Fitting a nanobody to a cupin domain

A single tryptophan, the only one in the chain, offers the broadest ring at this site on a cupin type-2 domain-containing protein. Around it lie histidines, glutamates, an arginine and glycine-containing loops. The binder is a 126-residue nanobody.

Target sequence: MPGYSARPPAIPTLLVDDAVVRVTRWDFEPGAATGHHVHGMGYVVVTMTECEFLIEDATGEHRLKRPVGEVYRRDAGVEHNVINGGKKPMSFIEIEYK

Starting nanobody: QVQLVESGGGSVQAGGSLRLSCAASGNTLSNYPVGWFRQAPGKEREGVAALLASSGITYYADSVKGRFTVSLDNAKNTVYLQMNSLKPEDTALYYCAAMEPFFGFVTLGERWYAYWGQGTQVTVSA

A model of the two together, with the target as the first chain:
């Protein structure tokens, strides 16, 4: 039971939501997490800070660093928990295409 | 804004089936991520199933996979939880909940859910 409520929440800020795209800024204090979730849309991520990700998914835990300004894409159906595994706040923009 | 009202709870013997309903008013549920949660006596509330019908995405807790199915009837603006092969461990107060419609994911994490029904009791006897 522990762990799920022990982490601070990641904070979303809706920036754009129209017929074509949804754009959300995500802000994570150290240790903050989205919680496990499944994406309903394909999406692009643009890092706004250096991001030290800790990613939990079906295959276990994965740690990776991404520099500021990195861009990558993921498909709909991705299932994971996204955590700030670093000691500094991190932020990224998520662009979901409809 | 959306209001949610659950129904369909009751008592059933182990191995039986029940279908819970979650009728919505105020807005259409097809664009809302919708979840079913349950709270057994003395336990914390847990997510069991979630659906974002517009994207066709569902998510189930491991304890109910293969036994429970979540679905939406757009015409009735109602989400269903079909519960088959019920076990005494499924005894709980079941809640329907919805996230704000701007979220594009489903989750069993209750902190994301803004709109909640009052709950409907399911009791499964051995």
């Amino acid at each position: 039971m522990p762990g799920y409520s022990a982490r601070p929440p990641a904070i979303p800020t809706l920036l754009v939501d129209d017929a074509v795209v949804r754009v959300t800024r995500w802000d994570f204090e150290p240790g903050a997490a989205t919680g496990h979730h499944v994406h309903g849309m394909g999406y692009v991520v643009v890092t706004m800070t250096e991001c030290e990700f800790l990613i939990e998914d079906a295959t276990g835990e994965h740690r990776l660093k991404r520099p500021v300004g990195e861009v990558y894409r993921r498909d709909a159906g991705v299932e994971h928990n996204v955590i700030n595994g670093g000691k500094k706040p991190m932020s990224f923009i998520e662009i979901e295409y409809k | 804004q959306v209001q949610l009202v659950e129904s369909g709870g009751g008592s059933v013997q182990a191995g039986g089936s029940l279908r819970l309903s979650c009728a919505a008013s105020g807005n259409t549920l097809s664009n809302y991520p919708v979840g079913w949660f349950r709270q057994a006596p003395g336990k914390e509330r847990e997510g069991v199933a979630a659906l974002l019908a517009s994207s066709g995405i569902t998510y189930y807790a491991d304890s109910v996979k293969g036994r429970f199915t979540v679905s939406l009837d757009n015409a009735k603006n109602t989400v269903y939880l079909q519960m088959n092969s019920l076990k005494p461990e499924d005894t709980a107060l079941y809640y329907c909940a919805a996230m704000e419609p701007f979220f594009g994911f489903v989750t069993l994490g209750e902190r994301w859910y803004a709109y909640w029904g009052q709950g409907t009791q399911v009791t499964v006897s051995a």

Every structure here is a prediction, and every verdict on binding is computed from those structures, not measured. Residues are numbered sequentially along each chain, without an antibody numbering scheme. Each variant makes replacements in the working design, the best nanobody so far, and is compared with it. The starting nanobody has no reliably predicted position on the target.

1. G109L, in CDR3, is predicted to bind more tightly. The nanobody now settles into a definite pose, with Leu109 against the target's Tyr4 and Gly35. A glycine leaves its backbone exposed, so the leucine plausibly gains a surface to lie on, and it may also make CDR3 less flexible. This becomes the working design.

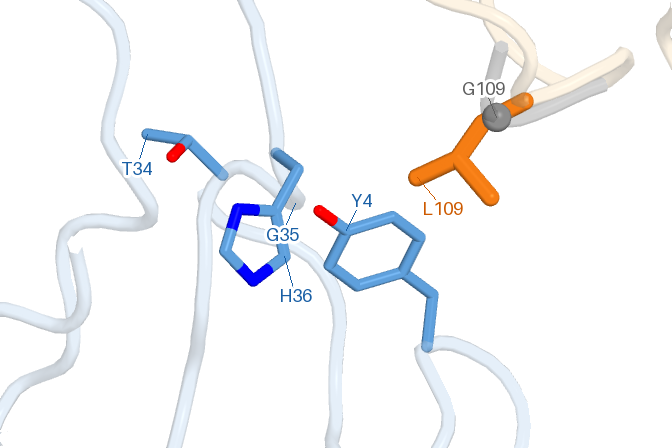
G109L is shown near target Tyr4, Thr34, Gly35 and His36, with the old side chain gray, the new one orange and target residues blue. Dashes in these pictures mark polar contacts in a single prediction; the text counts only contacts that most of the models share.

2. F102S, also in CDR3, leaves predicted binding about the same. The phenylalanine ring rests on the target's Leu14 and Arg22. Serine gives up those contacts but keeps the backbone hydrogen bond to Arg22, suggesting that the ring adds little here. The working design keeps Phe102.

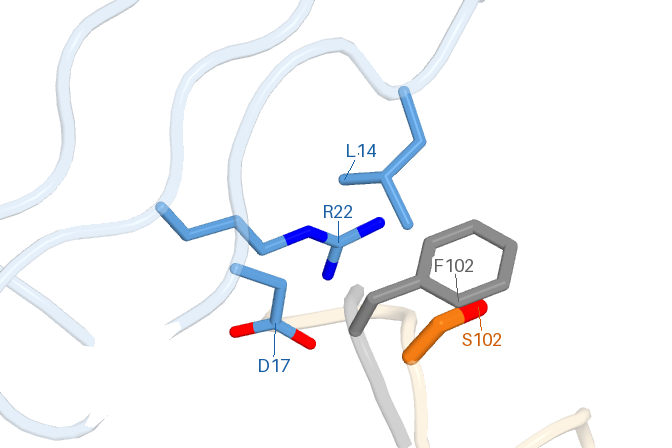
F102S is shown with target Leu14, Asp17 and Arg22.

3. S55K+F103Y is computed to be unfavorable, and the pose becomes uncertain. Beforehand, Ser55 in CDR2 touches the target's Gly40 and hydrogen bonds to its backbone, while Phe103 in CDR3 lies against target Pro12 and bonds to Arg22 through its own backbone. Lysine may be too long for the first spot, or the added hydroxyl may not suit the second. Neither is kept.

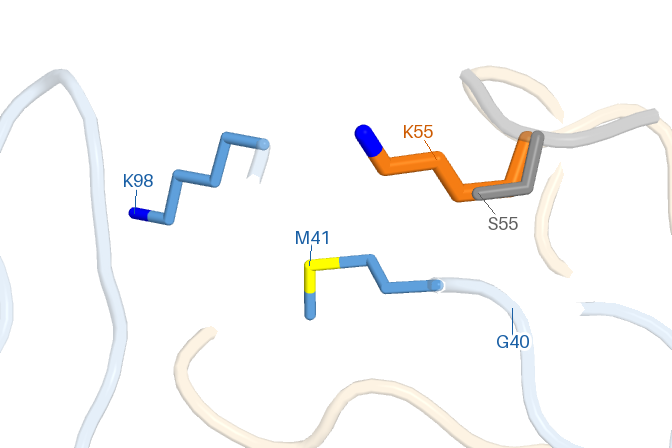
S55K is shown with target Gly40, Met41 and Lys98.

4. With T107D in CDR3, the nanobody is predicted to bind far more weakly and no longer docks convincingly. Thr107 donates a hydrogen bond to the backbone of target His36 and leans on His37. Aspartate's charged side chain cannot donate that bond and lacks threonine's methyl group, which probably explains the loss. Thr107 stays.

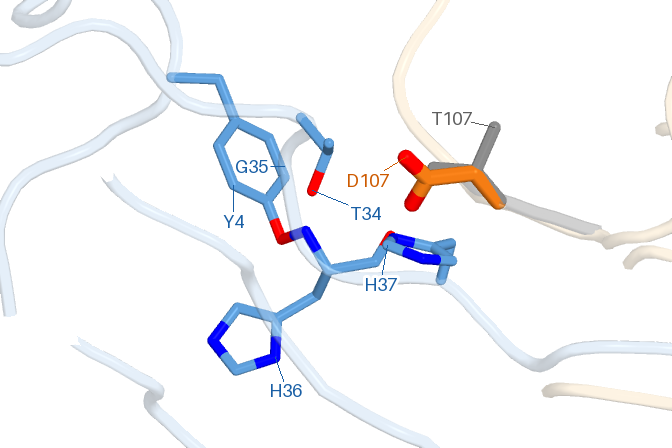
T107D, with the variant laid onto the earlier design's pose, is shown near target Gly35, His36 and His37.

5. I57L, in CDR2, is computed to be favorable. Both side chains touch the target's Val38, so the contacts alone do not explain the gain. Leucine branches farther from the backbone than isoleucine and may fit the valine more comfortably. Leu57 joins the working design.

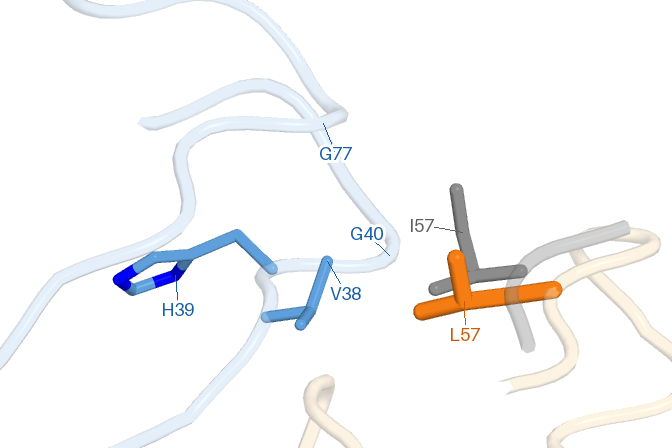
I57L is shown with target Val38, His39, Gly40 and Gly77.

6. The CDR3 pair P101R+G104H is predicted to bind more weakly. Pro101's backbone hydrogen bond to target Arg22 disappears, and Arg101 only grazes that like-charged residue. His104 keeps glycine's backbone bond to target Gly40, hydrogen bonds to Arg22 and presses against Arg22 and Met41. Meanwhile, the nanobody's Phe105 loses touch with target Trp26. The new contacts may come at the cost of the loop's fit, and the pair is dropped.

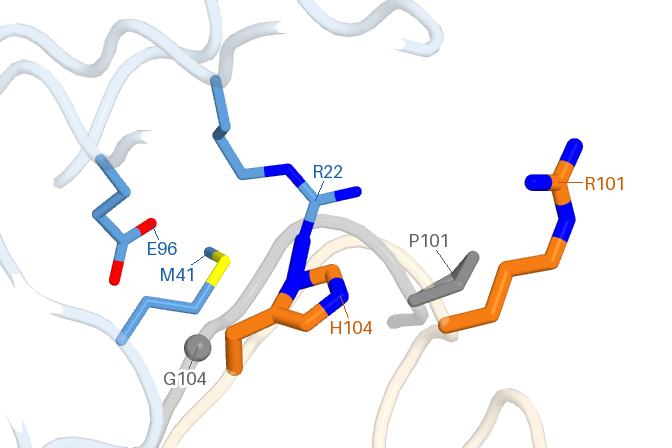
G104H and P101R are shown with target Arg22, Met41 and Glu96.

7. F102R is computed to be strongly unfavorable, leaving no dependable pose. Phe102 had touched target Leu14 and bonded to Arg22 through its backbone. Since serine is tolerated here, losing the ring is an unlikely explanation. A positive charge near Arg22 may be more than this version of the interface can absorb. The working design is unchanged.

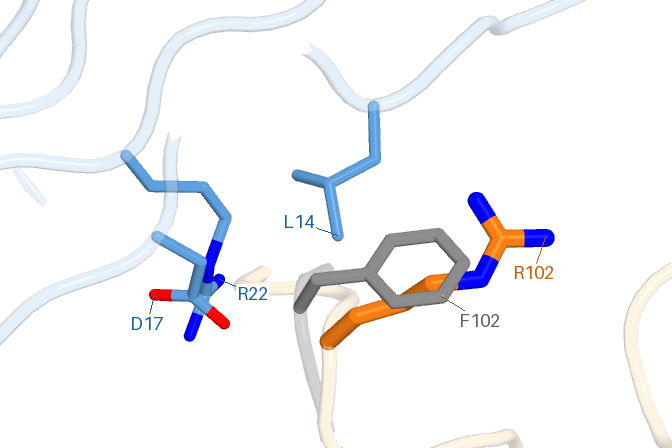
F102R is shown with target Leu14, Asp17 and Arg22.

8. L29F+F105W is predicted to bind much more tightly. Position 29, in CDR1, makes no lasting contact with the target before or after. In CDR3, Phe105 meets target Trp26 and His37, and the larger Trp105 also reaches His39, although the nanobody's Val106 stops nestling against target Val38. Fuller coverage of this aromatic cluster is a plausible explanation, but an indirect effect of Phe29 cannot be excluded. Both are carried forward.

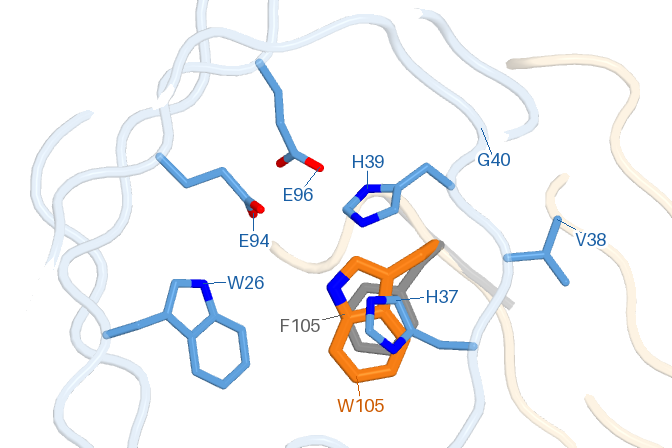
F105W is shown with target Trp26, His37, His39, Glu94 and Glu96.

9. For S55H+W105Q, the computed result is strongly unfavorable, and the nanobody cannot be placed with confidence. Glutamine removes the ring system that spans target Trp26, His37 and His39, while histidine adds bulk where Ser55 sits against target Gly40. Either could unseat the binder, and neither is adopted.

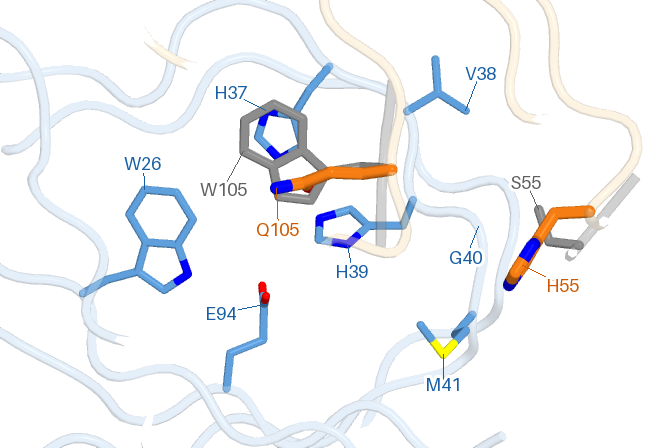
W105Q and S55H are shown with target Trp26, His37, His39, Gly40 and Met41.

10. G104S+W105F makes essentially no difference to predicted binding. Ser104 retains the backbone bond to target Gly40, adds a hydrogen bond to Arg22 and touches Met41. Phe105 holds on to target His37 but not Trp26 or His39. The nanobody's Val106 regains target Val38, while its Phe103 loses Trp26 and a backbone bond to Arg22. Gains and losses may cancel, and the working design keeps Gly104 and Trp105.

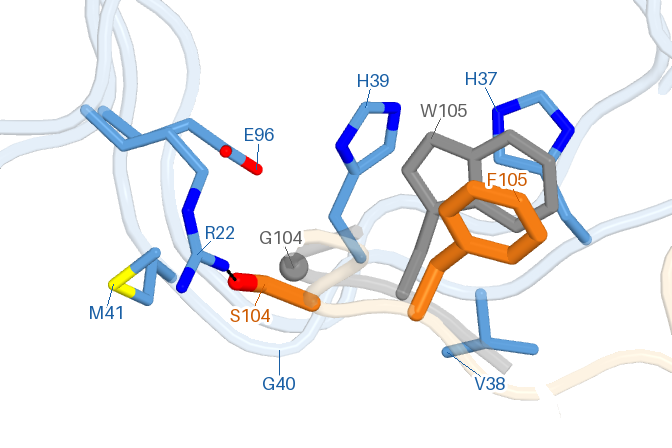
G104S and W105F are shown with target Arg22, His37, His39, Gly40 and Met41.

11. S55L is predicted to weaken binding sharply. Leucine touches target Met41 as well as serine's partner Gly40, but the nanobody's Phe103 comes away from target Trp26. A larger side chain here may wedge the two proteins apart, which would also fit the lysine and histidine variants. Ser55 remains.

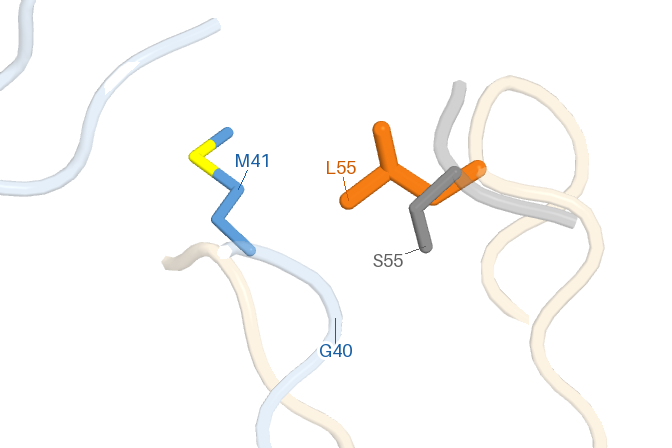
S55L is shown with target Gly40 and Met41.

12. P101E+W105L is computed to be highly unfavorable. Glu101 only brushes target Leu14, and the backbone bond to Arg22 is gone despite their opposite charges. Leu105 keeps target Trp26 and His37 but trades His39 for Thr34. Elsewhere, the nanobody's Ser55 leaves target Gly40, its Tyr59 shifts from His36 to His37, and its Phe102 moves from Leu14 to Arg22 as Phe103 takes up Leu14. Losing the rigid proline, the broad tryptophan or both seems to shift the whole fit. The pair is discarded.

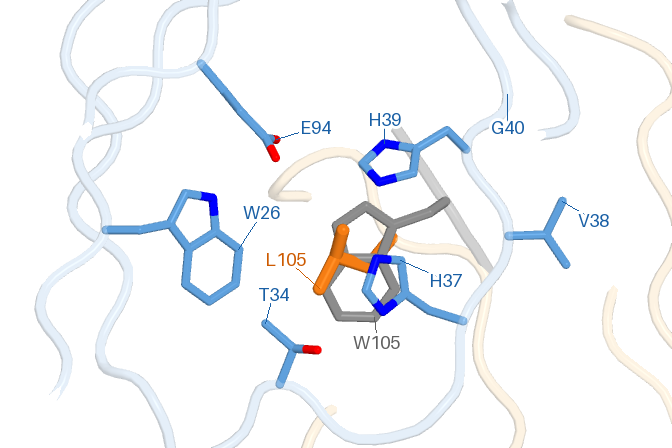
W105L is shown with target Trp26, Thr34, His37 and His39.

13. The G104M+L109T variant is predicted to bind more weakly. Met104 keeps the backbone bond to target Gly40 and reaches Arg22, Met41 and Glu96. Thr109 exchanges leucine's contact with target Gly35 for a hydrogen bond to the His36 backbone. The nanobody's Phe102 and Val106 pick up target Arg22 and Val38, but its Ser55 and Phe103 lose Gly40 and Pro12. Crowding at 104 or less nonpolar surface at 109 could be responsible. Neither is retained.

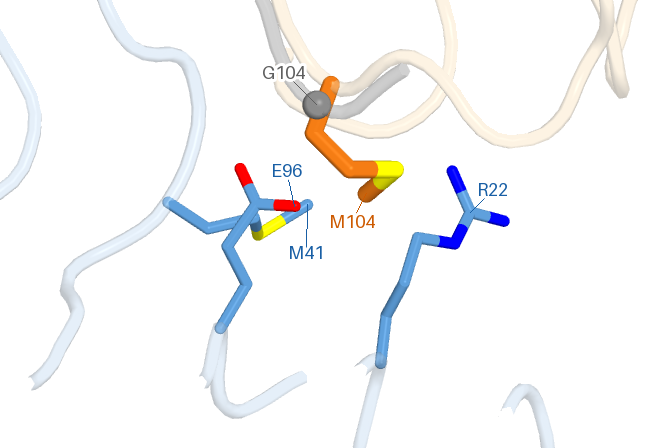
G104M is shown with target Arg22, Met41 and Glu96.

14. Y59W+F102R is computed to be favorable. In CDR2, Tyr59 lies against target His36, Val38 and Glu79. Tryptophan gives up tyrosine's hydrogen bond to Glu79 but extends that footprint to His37. Arg102 loses target Leu14 and keeps the backbone bond to Arg22, while Pro101 and Phe103 lose theirs. The nanobody's Gly104 gains backbone bonds to target Met41 and Glu96, and its Leu52 meets Gly40. F102R alone was strongly unfavorable in an earlier design, so Trp59, or the Phe29 and Trp105 added since, may let the interface accommodate it. Both replacements enter the working design.

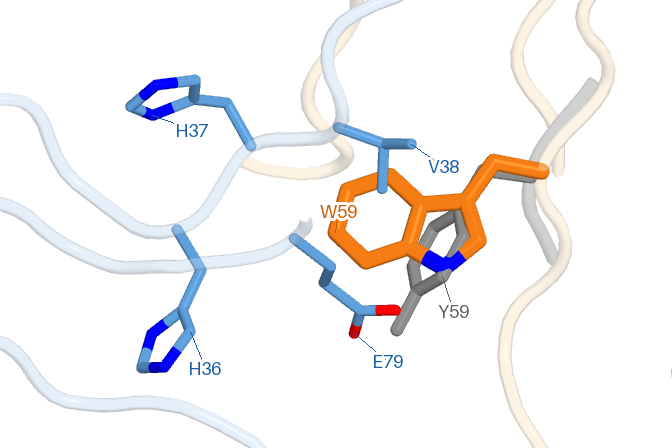
Y59W is shown with target His36, His37, Val38 and Glu79.

15. W59Y+L109E is predicted to bind far more weakly. Tyr59 recovers the hydrogen bond to target Glu79 but loses His37. Glu109 keeps target Gly35, touches Tyr4 and hydrogen bonds to the His36 backbone. The nanobody's Phe103 regains its backbone bond to target Arg22, while Gly104 loses its bond to Met41. The smaller ring, a partly buried charge or both may outweigh the new polar contacts. The working design stands.

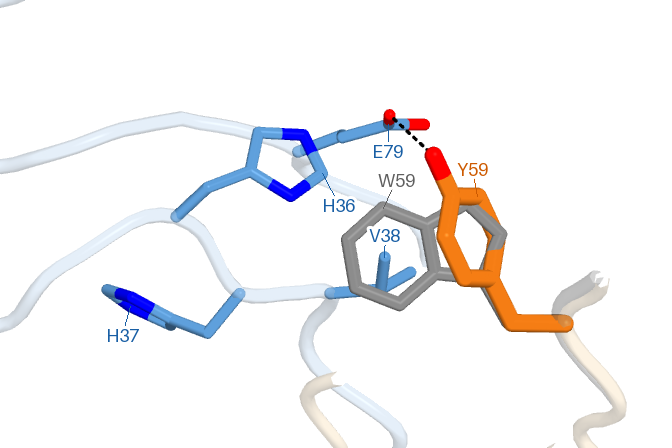
W59Y is shown with target His36, His37, Val38 and Glu79.

16. Under W59Y+W105F, predicted binding again falls steeply. Tyr59 trades target His37 for the Glu79 hydrogen bond, and Phe105 retains only His37. The nanobody's Leu52 and Leu57 leave target Gly40 and its Phe103 leaves Trp26, though Ser55 bonds to the Gly40 backbone and Val106 touches Val38. W105F was tolerated alongside G104S, so this result may reflect a need for Trp59, or the cost of shrinking both rings together. Both tryptophans stay.

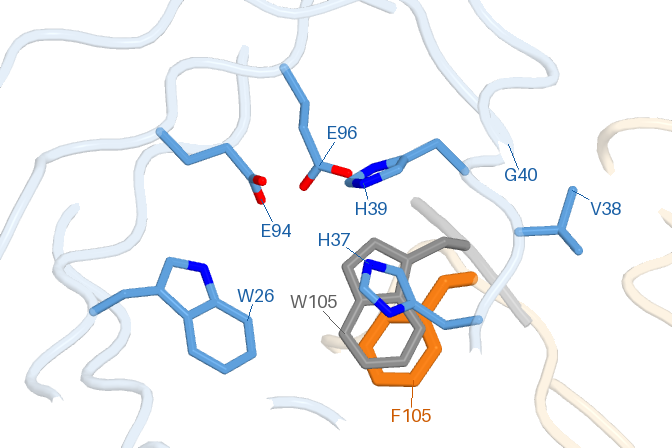
W105F is shown with target Trp26, His37, His39 and Glu94.

The best design overall is variant 14, which carries L29F+I57L+Y59W+F102R+F105W+G109L. It has a confidently modelled interface and is predicted to bind much more tightly than the start.

Final nanobody: QVQLVESGGGSVQAGGSLRLSCAASGNTFSNYPVGWFRQAPGKEREGVAALLASSGLTWYADSVKGRFTVSLDNAKNTVYLQMNSLKPEDTALYYCAAMEPRFGWVTLLERWYAYWGQGTQVTVSA

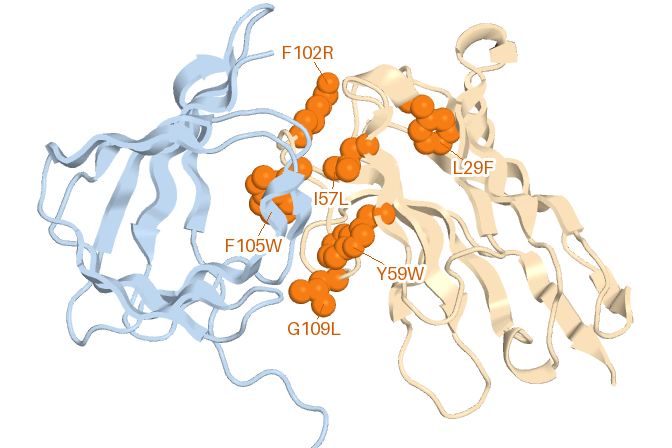
The whole final complex is shown with the target pale blue, the binder pale orange and side chains that differ from the start as orange spheres.

The predictions favor a binder that covers the target's rings with broad aromatic side chains. The nanobody's Trp105 spans target Trp26, His37 and His39, its Trp59 covers His36 through Val38 and Glu79, and its Phe103 and Trp112 both meet Pro12 and Trp26. Leucine suits binder positions 57 and 109, beside target Val38 and Gly35.

Hydrogen bonds involving the backbone hold CDR3 in register: binder Arg102 to target Arg22, Gly104 to Gly40, Met41 and Glu96, and Val106 to Val38. Thr107 and Trp112 add bonds to the target backbone at His36 and Thr34. The models favor keeping threonine at binder position 107 and proline at 101, with serine at 55 and glycine, or perhaps serine, at 104.

They argue against bulk at 55 and aspartate at 107, and treat arginine at 102 as dependent on its surroundings. Large residues at 104, nonaromatic ones at 105 and polar ones at 109 also look risky, though each appears only in paired replacements. On this target, an extra contact is a poor predicted bargain when it disturbs those already in place.